# Antibody Fv design against a Nocardia methyltransferase

The target is a SAM-dependent methyltransferase from Nocardia, or possibly one domain of it.

Target sequence: MPRLGATWPQPQRTSPPERIISDAKNVLNFHEPIAVMFMGVLGHAKTYDELLRIVNTVIDAVPPGSYLALWDGTDDSRAYVTLCQNYTGTGGTPYVPRPQAQLKAVFDGLQLVEPGFVSITQWRSGDPEVGAARPISAYGAVARKP

Starting Fv, numbered sequentially along each chain: VH: EVQLQESGAELMKPGASVKISCKATGYSITSYKMEWIKQRPGHSLEWIGEIRPSEGKSYYNEKVKGKVTFTADASSNTAYMQLSSLTSEDSAVYYCARRRYGLEYWGQGTTLTVSS VL: DIELTQSPATLSVTPGDSVSLSCRASQSVEIFLHWYQQKSHESPRLLIKYISVLESGIPSRFSGSGSGTDFTLSINSVETEDFGVYFCQQSDSKPFTFGGGTKLDIK

In silico complex, binder last:
């Protein structure tokens, strides 16, 4: 469960990120670094424009030294794209996998933590079987706000 | 409200040096990259380079290597670009611009005229 | 260096016309292609980032499309305030580069 910056696809009136930031200030100390986590939730944003706005609003609000951790499903697997489409057809909340480049661009201007932007299976796995860690269609990174 | 205010127009002689300032308000310059852009009359925009104040690192277009130096002062929230050994080719408008996903905020531009 | 070639160099139109401006990259820049407008005696203004994402406050008559090496800025029903010069810019690899610009003129 994300602690800060957990956002929902929103109606087109006010921005949920501003409301989330306002609510978070009642609980978190914005004078100290904050960890922002978007783990598997931004596929619910209806457009990439909204995804960028959500992340940018939250990153702008947090102090320098804060971290962004973000991973989401990508559209490089036809099976996964089909799965997401079928889930929407059952009445579930729509989830849209996006191209890797769109998710990577979210981190522009931030300081990536090694190993950078990778599939979730490749994040600091420590697997001694080189090449055995096969990427899956979920990509992201951890980055620091300078 | 984010604003970038550059120093005023400069009239300089060849061989001189000049330092252009870019004062930021509404945010801390240590949290974003600052880019510098040159535009000669009748020409396109030319990327000069960028400074990453939090890292103390600067990246320069190879075309300006040795001519340009970027600095930043966190206490005054101001970035600087110094040009040395001025020639008529340096006559241009110089912009500072803040980068996140694009160059979303621009200074008003500093006109530099180099004339003998 | 990645070269961005814009065409046409000048485009003369009547307000109400719809136009398309082309930007072609010498190698793929993936999605890292942005568009700026510069009016006479003004600083450039960011219009579109990442091919197609409209910057806040930019009218919806502006749109961007393309992929990899070929990109288009479209203006649906040009207004008198839209006249000026349009630049594309890549941020895929340093040095970052701008196209030569397309001047949008009345008439």
């Amino acid at each position: 469960m994300p602690r800060l910056g957990a956002t929902w696809p929103q109606p087109q009136r006010t921005s949920p990120p501003e409301r989330i930031i306002s609510d978070a200030k009642n609980v978190l100390n914005f004078h100290e670094p904050i960890a922002v986590m978007f783990m598997g939730v931004l596929g619910h944003a209806k457009t990439y424009d909204e995804l960028l706005r959500i992340v940018n609003t939250v990153i702008d609000a947090v102090p320098p030294g804060s971290y962004l951790a973000l991973w989401d499903g990508t559209d490089d697997s036809r099976a996964y794209v089909t799965l997401c489409q079928n889930y929407t057809g059952t009445g579930g909340t729509p989830y849209v996998p996006r191209p890797q480049a769109q998710l990577k661009a979210v981190f522009d201007g931030l300081q990536l933590v090694e190993p950078g932007f990778v599939s979730i299976t490749q994040w600091r796995s420590g697997d001694p079987e080189v090449g055995a860690a096969r990427p899956i269609s979920a990509y992201g990174a951890v980055a620091r706000k300078p | 409200e984010v604003q970038l205010q550059e120093s005023g127009a400069e009239l300089m002689k060849p061989g001189a040096s000049v330092k252009i300032s870019c004062k930021a308000t509404g945010y801390s310059i240590t949290s974003y990259k600052m880019e510098w852009i040159k535009q000669r009359p009748g020409h396109s925009l030319e990327w000069i380079g960028e400074i990453r104040p939090s890292e103390g690192k600067s990246y320069y277009n190879e075309k300006v290597k040795g001519k340009v130096t970027f600095t930043a002062d966190a206490s005054s929230n101001t970035a600087y670009m110094q040009l040395s050994s001025l020639t008529s080719e340096d006559s241009a408008v110089y912009y500072c611009a803040r980068r996140r996903y694009g160059l979303e905020y621009w200074g008003q531009g500093t006109t530099l005229t180099v004339s003998s | 260096d990645i070269e961005l070639t814009q065409s046409p160099a000048t485009l003369s139109v009547t307000p109400g016309d719809s136009v398309s401006l082309s930007c072609r990259a010498s190698q793929s820049v993936e999605i890292f292609l942005h568009w700026y407008q510069q009016k006479s005696h003004e600083s450039p203004r960011l219009l579109i980032k990442y091919i197609s994402v409209l910057e806040s406050g930019i009218p919806s008559r502006f749109s961007g499309s393309g992929s990899g090496t070929d990109f288009t800025l479209s203006i649906n029903s040009v207004e008198t305030e839209d006249f000026g010069v349009y630049f594309c810019q890549q941020s895929d690899s340093k040095p970052f580069t701008f196209g030569g610009g397309t001047k949008l003129d009345i008439k």

All structures and binding changes here are computed predictions, and none has been measured.

## CDR-H3 and the target helices

Heavy-chain E55K + heavy-chain Y101M + light-chain L54Y makes predicted binding much weaker than in the starting design. Heavy-chain Tyr101 originally lies against target Leu52, Asn56, Val106 and Asp108 and hydrogen-bonds to the Val106 backbone, a bond methionine's side chain cannot reproduce. The other two positions only graze the target. The variant cannot be placed reliably, so the cause is unresolved.

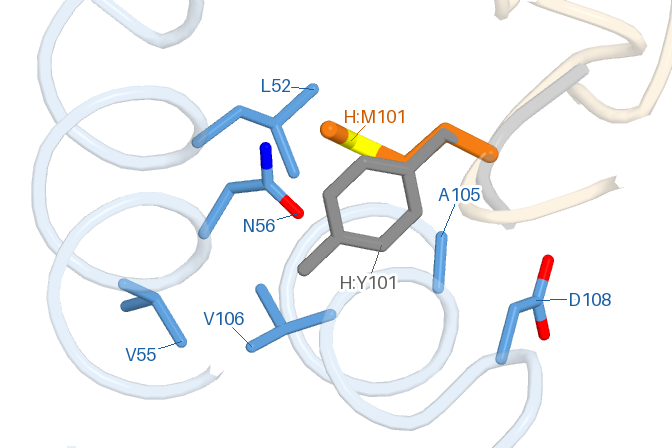
Heavy-chain Y101M is overlaid on the earlier pose near target Leu52, Asn56 and Val106, with the old side chain gray, the new one orange and target residues blue. Only one of the repeated predictions is pictured each time, with dashes for its possible hydrogen bonds; the text goes by what most predictions agree on, which may be fewer bonds.

After heavy-chain S31V + R100H + Y101W, the binder is expected to show a large loss in affinity relative to the starting design. Heavy-chain Ser31 hydrogen-bonds to the target Pro146 backbone, while Arg100 bonds to target Asn56 and touches Ile59. Valine has no hydroxyl, histidine lacks arginine's reach, and tryptophan needs more room than tyrosine. Any of these could matter, and no dependable pose emerges.

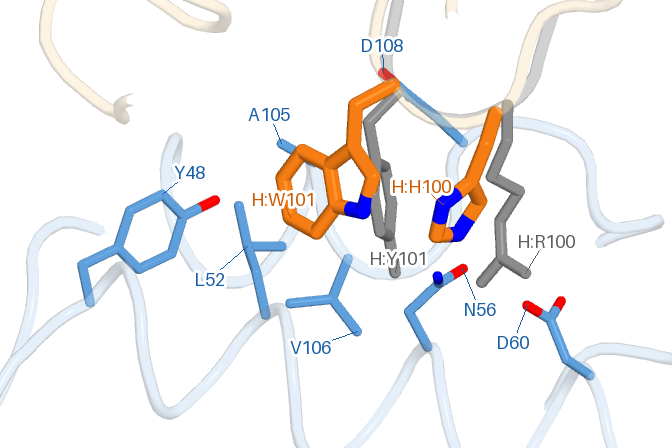
Heavy-chain R100H + Y101W is overlaid on the earlier pose near target Leu52, Asn56 and Asp60.

## The light-chain contact surface

Light-chain I31V + F32N is predicted to be strongly destabilizing for binding. Light-chain Ile31 rests against target Ala101 and Gln102, and Phe32 covers Ala105 on the same helix. The new pose is uncertain, but smaller side chains, one of them polar, plausibly cover these alanines less well.

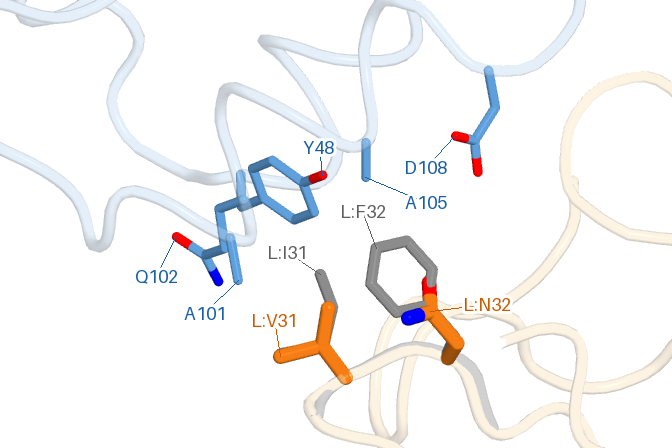
Light-chain I31V + F32N is overlaid on the earlier pose beside target Ala101, Gln102 and Ala105.

The binder bearing heavy-chain S31T + light-chain Y50T + light-chain V53N is predicted to stick far less well than the starting design. Light-chain Tyr50 spans target Tyr48, Leu52 and Ala105 and hydrogen-bonds to Asp108 and the Ala105 backbone. Light-chain Val53 meets target Tyr48, Asp49 and Leu52. Threonine is probably too short to bridge this surface, and asparagine is polar for it, though no trustworthy structure confirms either inference.

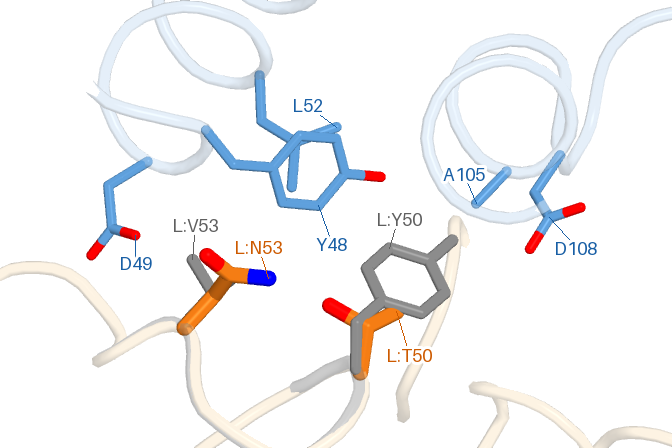
Light-chain Y50T + V53N is overlaid on the earlier pose near target Tyr48, Leu52 and Asp108.

Heavy-chain S31T + heavy-chain E104Q + light-chain F32S makes modelled binding weaker than in the starting design. Threonine keeps a hydroxyl at heavy-chain 31, and heavy-chain Glu104 has no lasting target contact to lose. Removing the ring over target Ala105 is therefore a plausible cause, although the binding geometry is unresolved.

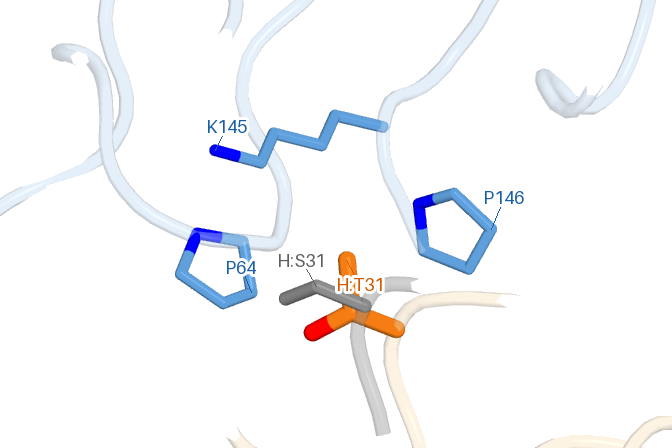
Heavy-chain S31T is shown with target Pro64, Lys145 and Pro146.

## The heavy-chain loops around target Pro146

After heavy-chain S31G + K33Y, the binder is expected to show a large gain in affinity over the starting design. Glycine gives up the hydrogen bond to the target Pro146 backbone and only brushes Lys145 and Pro146. Where heavy-chain Lys33 hardly reached target Gly109, tyrosine lies against both Gly109 and Pro146. Aromatic rings pair well with proline and glycine, which may explain the gain, though the changes are not separated.

Heavy-chain Glu55 also gains contact with target Gln111, as does light-chain Glu30 with target Ala101. Both changes carry forward in what is now the best design so far.

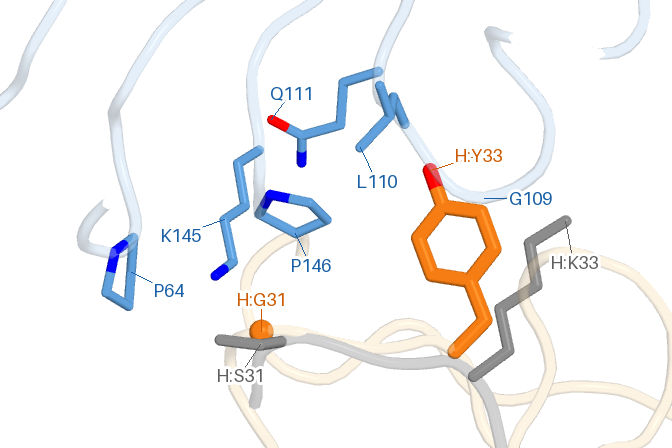
Heavy-chain S31G + K33Y is shown with target Gly109, Lys145 and Pro146.

Heavy-chain Y33E + S54L + R100H is computed to be strongly destabilizing compared with that design. Glutamate puts a charge where the ring met target Gly109 and Pro146, and leucine cannot make heavy-chain Ser54's hydrogen bond to target Gln111. Histidine replaces an arginine that now forms a salt bridge with target Asp60 besides bonding to Asn56. Without a settled pose, these costs cannot be told apart.

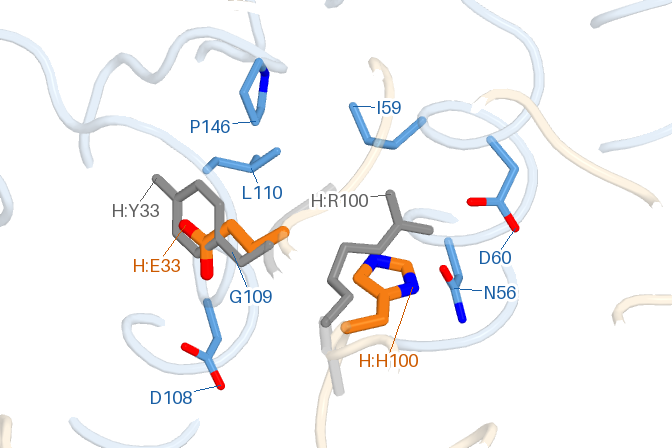
Heavy-chain Y33E + R100H is shown with target Asn56, Asp60, Gly109 and Pro146.

The binder bearing heavy-chain Y32D + S54Q is predicted to stick much less well than the best design so far. Heavy-chain Tyr32 hydrogen-bonds to target Asp60, whereas aspartate makes no stable contact and may be repelled by the like charge. Heavy-chain Gln54 still touches target Pro146 but loses serine's bond to Gln111.

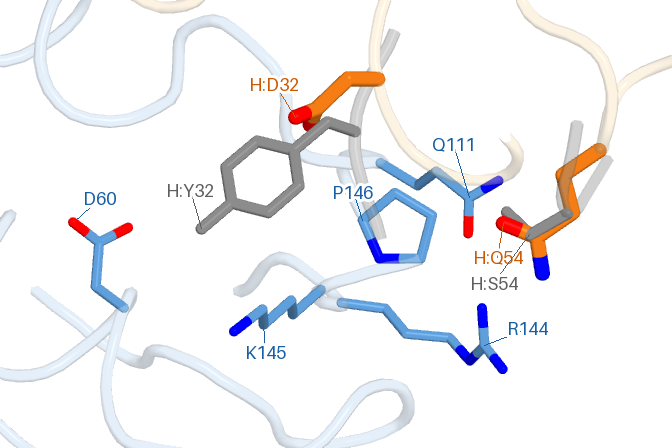
Heavy-chain Y32D + S54Q is shown with target Asp60, Gln111 and Pro146.

Heavy-chain G31S + Y33A makes predicted binding weaker than in the best design so far. Serine restores the bond to the target Pro146 backbone, but alanine is too short to hold Gly109 or Pro146. Heavy-chain Arg100 gains a bond to the target Asp108 backbone, while light-chain Glu30 loses its hold on target Ala101. The Gly31 and Tyr33 pair thus seems worth more than the recovered hydrogen bond.

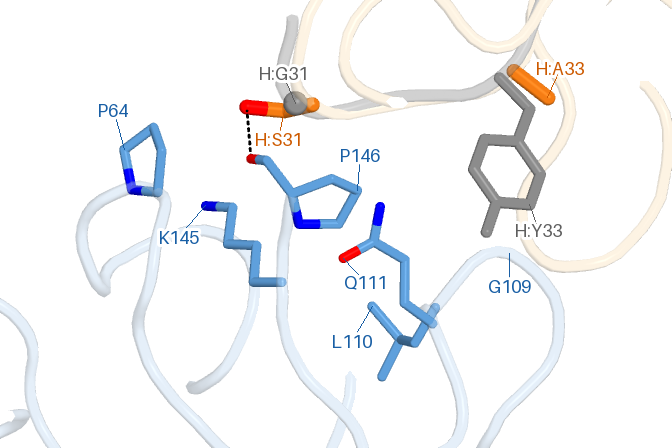
Heavy-chain G31S + Y33A is shown with target Gly109, Lys145 and Pro146.

## CDR-L1 and the neighbouring heavy-chain contacts

After heavy-chain G31Y + heavy-chain R100H + light-chain F32V, the binder is expected to lose much affinity relative to the best design so far. Tyrosine adds bulk beside target Lys145 and Pro146, and valine offers less cover for Ala105. Histidine, short and mostly uncharged, is a poor substitute for arginine beside target Asn56 and Asp60. The complex is too uncertain to show which matters most.

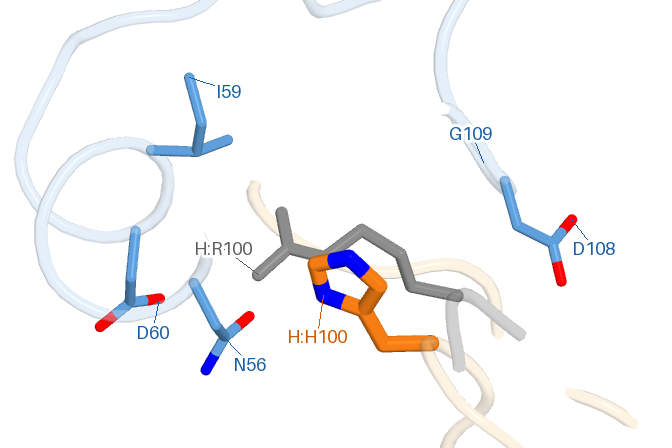
Heavy-chain R100H is shown with target Asn56, Ile59 and Asp60.

Heavy-chain Y101F + light-chain I31F + light-chain F32L is predicted to be strongly destabilizing compared with the best design so far. Heavy-chain Phe101 keeps target Leu52, Asn56 and Val106 but loses the Asp108 contact and the backbone hydrogen bond. Light-chain Phe31 spreads onto target Tyr48 and Ala105, while light-chain Leu32 leaves Ala105 and only skims Asp108.

Heavy-chain Arg100 trades its salt bridge with target Asp60 for backbone bonds to Val106 and Asp108. Heavy-chain Tyr32 gains target Lys145, and light-chain Glu30 loses Ala101. These mixed shifts do not clearly explain so large a drop.

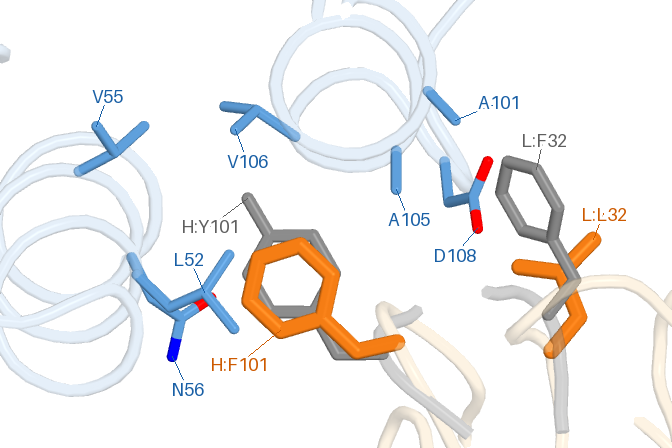
Heavy-chain Y101F + light-chain F32L is shown with target Leu52, Asn56, Ala105 and Val106.

The binder bearing light-chain E30Q + I31N is predicted to stick far less well than the best design so far. Both original residues touch target Ala101, and Ile31 also meets Gln102. Glutamine removes a charge and asparagine replaces a hydrophobic side chain with a short amide. The latter may suit the helix poorly, but the pose remains undetermined.

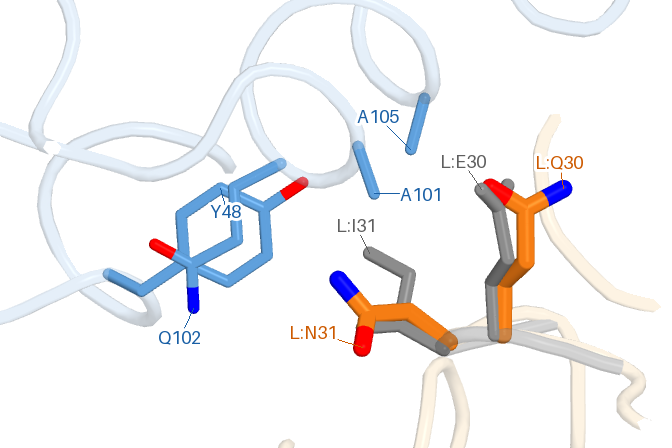
Light-chain E30Q + I31N is overlaid on the earlier pose beside target Ala101 and Gln102.

Heavy-chain E55S + heavy-chain R100H + light-chain F32G makes computed binding much weaker than in the best design so far. Serine may fall short of target Gln111, to which heavy-chain Glu55 hydrogen-bonds, and glycine leaves no side chain for Ala105. Histidine again displaces the arginine at target Asn56 and Asp60. As with the earlier His100 variants, no credible placement is found.

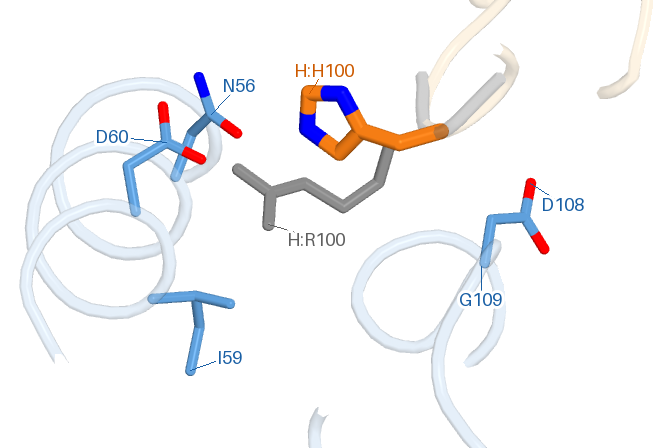
Heavy-chain R100H is overlaid on the earlier pose near target Asn56, Ile59 and Asp60.

After heavy-chain E55I + light-chain F32I, the binder is expected to show a large loss in affinity relative to the best design so far. Isoleucine cannot make glutamate's hydrogen bond to target Gln111, and it lacks the flat face that phenylalanine presents to Ala105. The geometry is unclear, but hydrophobicity alone may not suffice at light-chain 32.

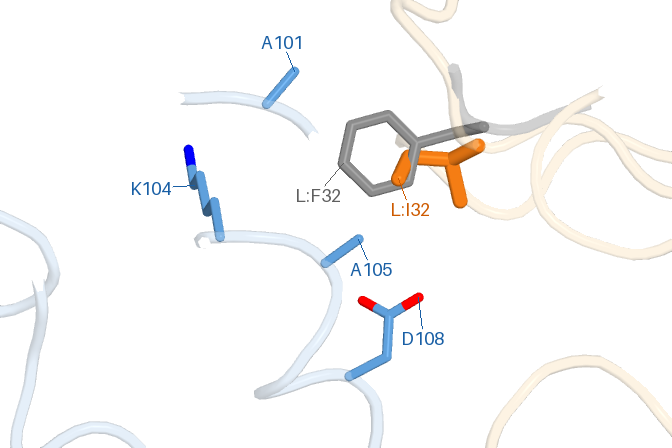
Light-chain F32I is shown with target Ala101, Ala105 and Asp108.

## CDR-H3 and the interface rim

Heavy-chain G31V + R99L + Y101R is predicted to be strongly destabilizing compared with the best design so far. Heavy-chain Val31 only grazes target Pro64, Lys145 and Pro146, and Leu99 loses arginine's faint contact with target Asp108 and Gly109. Heavy-chain Arg101 keeps target Leu52, Asn56 and Val106 and hydrogen-bonds to Asn56 and the Ala105 and Val106 backbones. The contacts do not explain the loss, though burying a charge beside Leu52 could be costly.

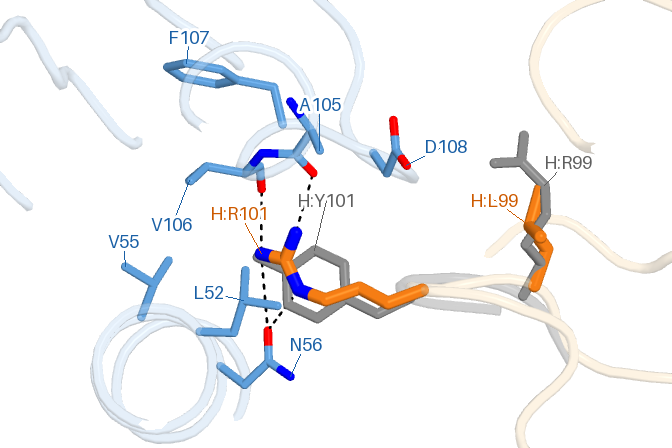
Heavy-chain R99L + Y101R is shown with target Leu52, Asn56, Val106 and Asp108.

The binder bearing heavy-chain S28D + E55D + Y101L is predicted to stick better than the best design so far. Heavy-chain Asp28 reaches target Pro64, where serine had no lasting contact. The shorter Asp55 lets go of target Gln111, and Leu101 retains only Asn56 among tyrosine's partners.

Heavy-chain Tyr32 now leans on and hydrogen-bonds to target Lys145, and heavy-chain Arg52 meets Gln111. Contacts are lost between heavy-chain Ser54 and target Pro146 and between light-chain Glu30 and target Ala101, as is heavy-chain Arg100's salt bridge with Asp60. A better fit near Pro64 and Lys145 may outweigh these losses, but no single change can be credited. All three carry forward.

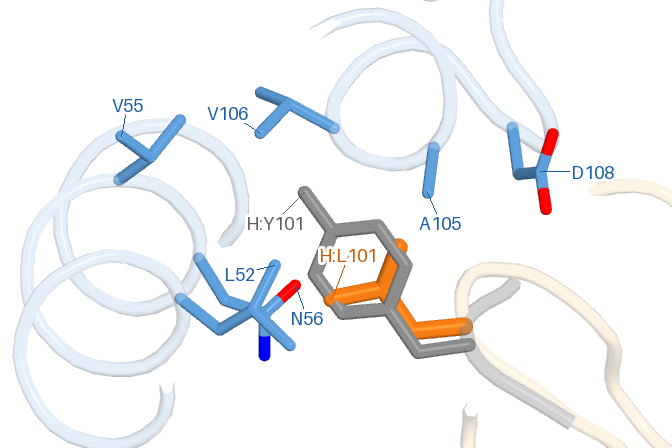
Heavy-chain Y101L is shown with target Leu52, Asn56 and Val106.

Light-chain E30V + I31Q makes predicted binding weaker than in this updated design. Valine, like glutamate, only brushes target Ala101, and glutamine keeps isoleucine's contacts with Ala101 and Gln102. The unchanged partners leave the loss unexplained, though an amide may be a poorer match for alanine's methyl group.

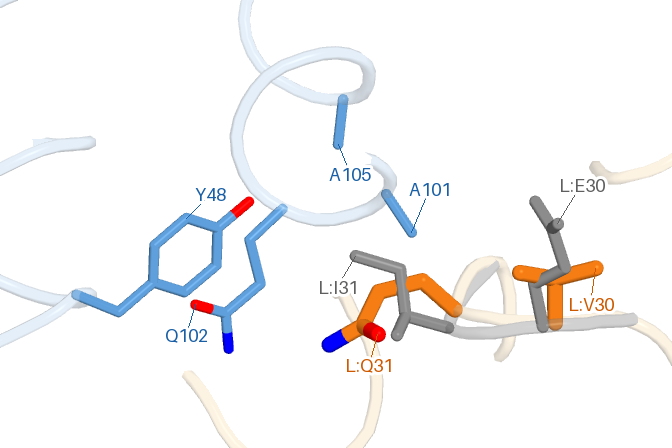
Light-chain E30V + I31Q is shown with target Ala101 and Gln102.

## What the target wants from a binder

The best design overall carries heavy-chain S28D + S31G + K33Y + E55D + Y101L and the original light chain. Its interface is confidently modelled, and its predicted binding is far stronger than at the start.

Final sequence: VH: EVQLQESGAELMKPGASVKISCKATGYDITGYYMEWIKQRPGHSLEWIGEIRPSDGKSYYNEKVKGKVTFTADASSNTAYMQLSSLTSEDSAVYYCARRRLGLEYWGQGTTLTVSS VL: DIELTQSPATLSVTPGDSVSLSCRASQSVEIFLHWYQQKSHESPRLLIKYISVLESGIPSRFSGSGSGTDFTLSINSVETEDFGVYFCQQSDSKPFTFGGGTKLDIK

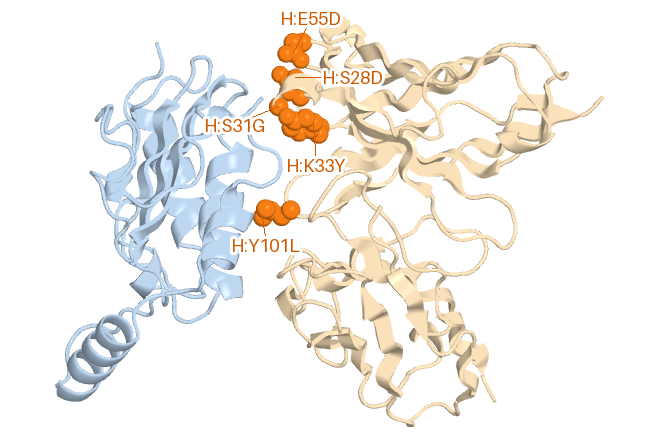
The final complex shows the target in pale blue, the binder in pale orange and side chains that differ from the start as orange spheres.

On the heavy chain, the predictions favor Tyr33 against target Gly109 and Pro146, accompanied by Gly31, and Tyr32 bonding to target Asp60 and Lys145. They favor a long hydrogen-bond donor, Arg100, which reaches target Asn56 and the Val106 and Asp108 backbones, although its salt bridge appears dispensable. Heavy-chain Asp28 and Arg52 hold the rim at target Pro64 and Gln111. Heavy-chain 101 need not be aromatic, since leucine serves alongside Asp28 and Asp55.

On the light chain, they favor hydrophobic cover for the target helices: Ile31 at Ala101 and Gln102, Phe32 at Ala105, and Val53 at Tyr48 and Leu52. Light-chain Tyr50 supplies both a ring against target Leu52 and Ala105 and a hydroxyl for Asp108.

Because changes always come in groups, the cautions describe patterns. The predictions disfavor histidine at heavy-chain 100, acidic residues at heavy-chain 32 or 33, polar residues at light-chain 31, and every tested replacement of light-chain Phe32.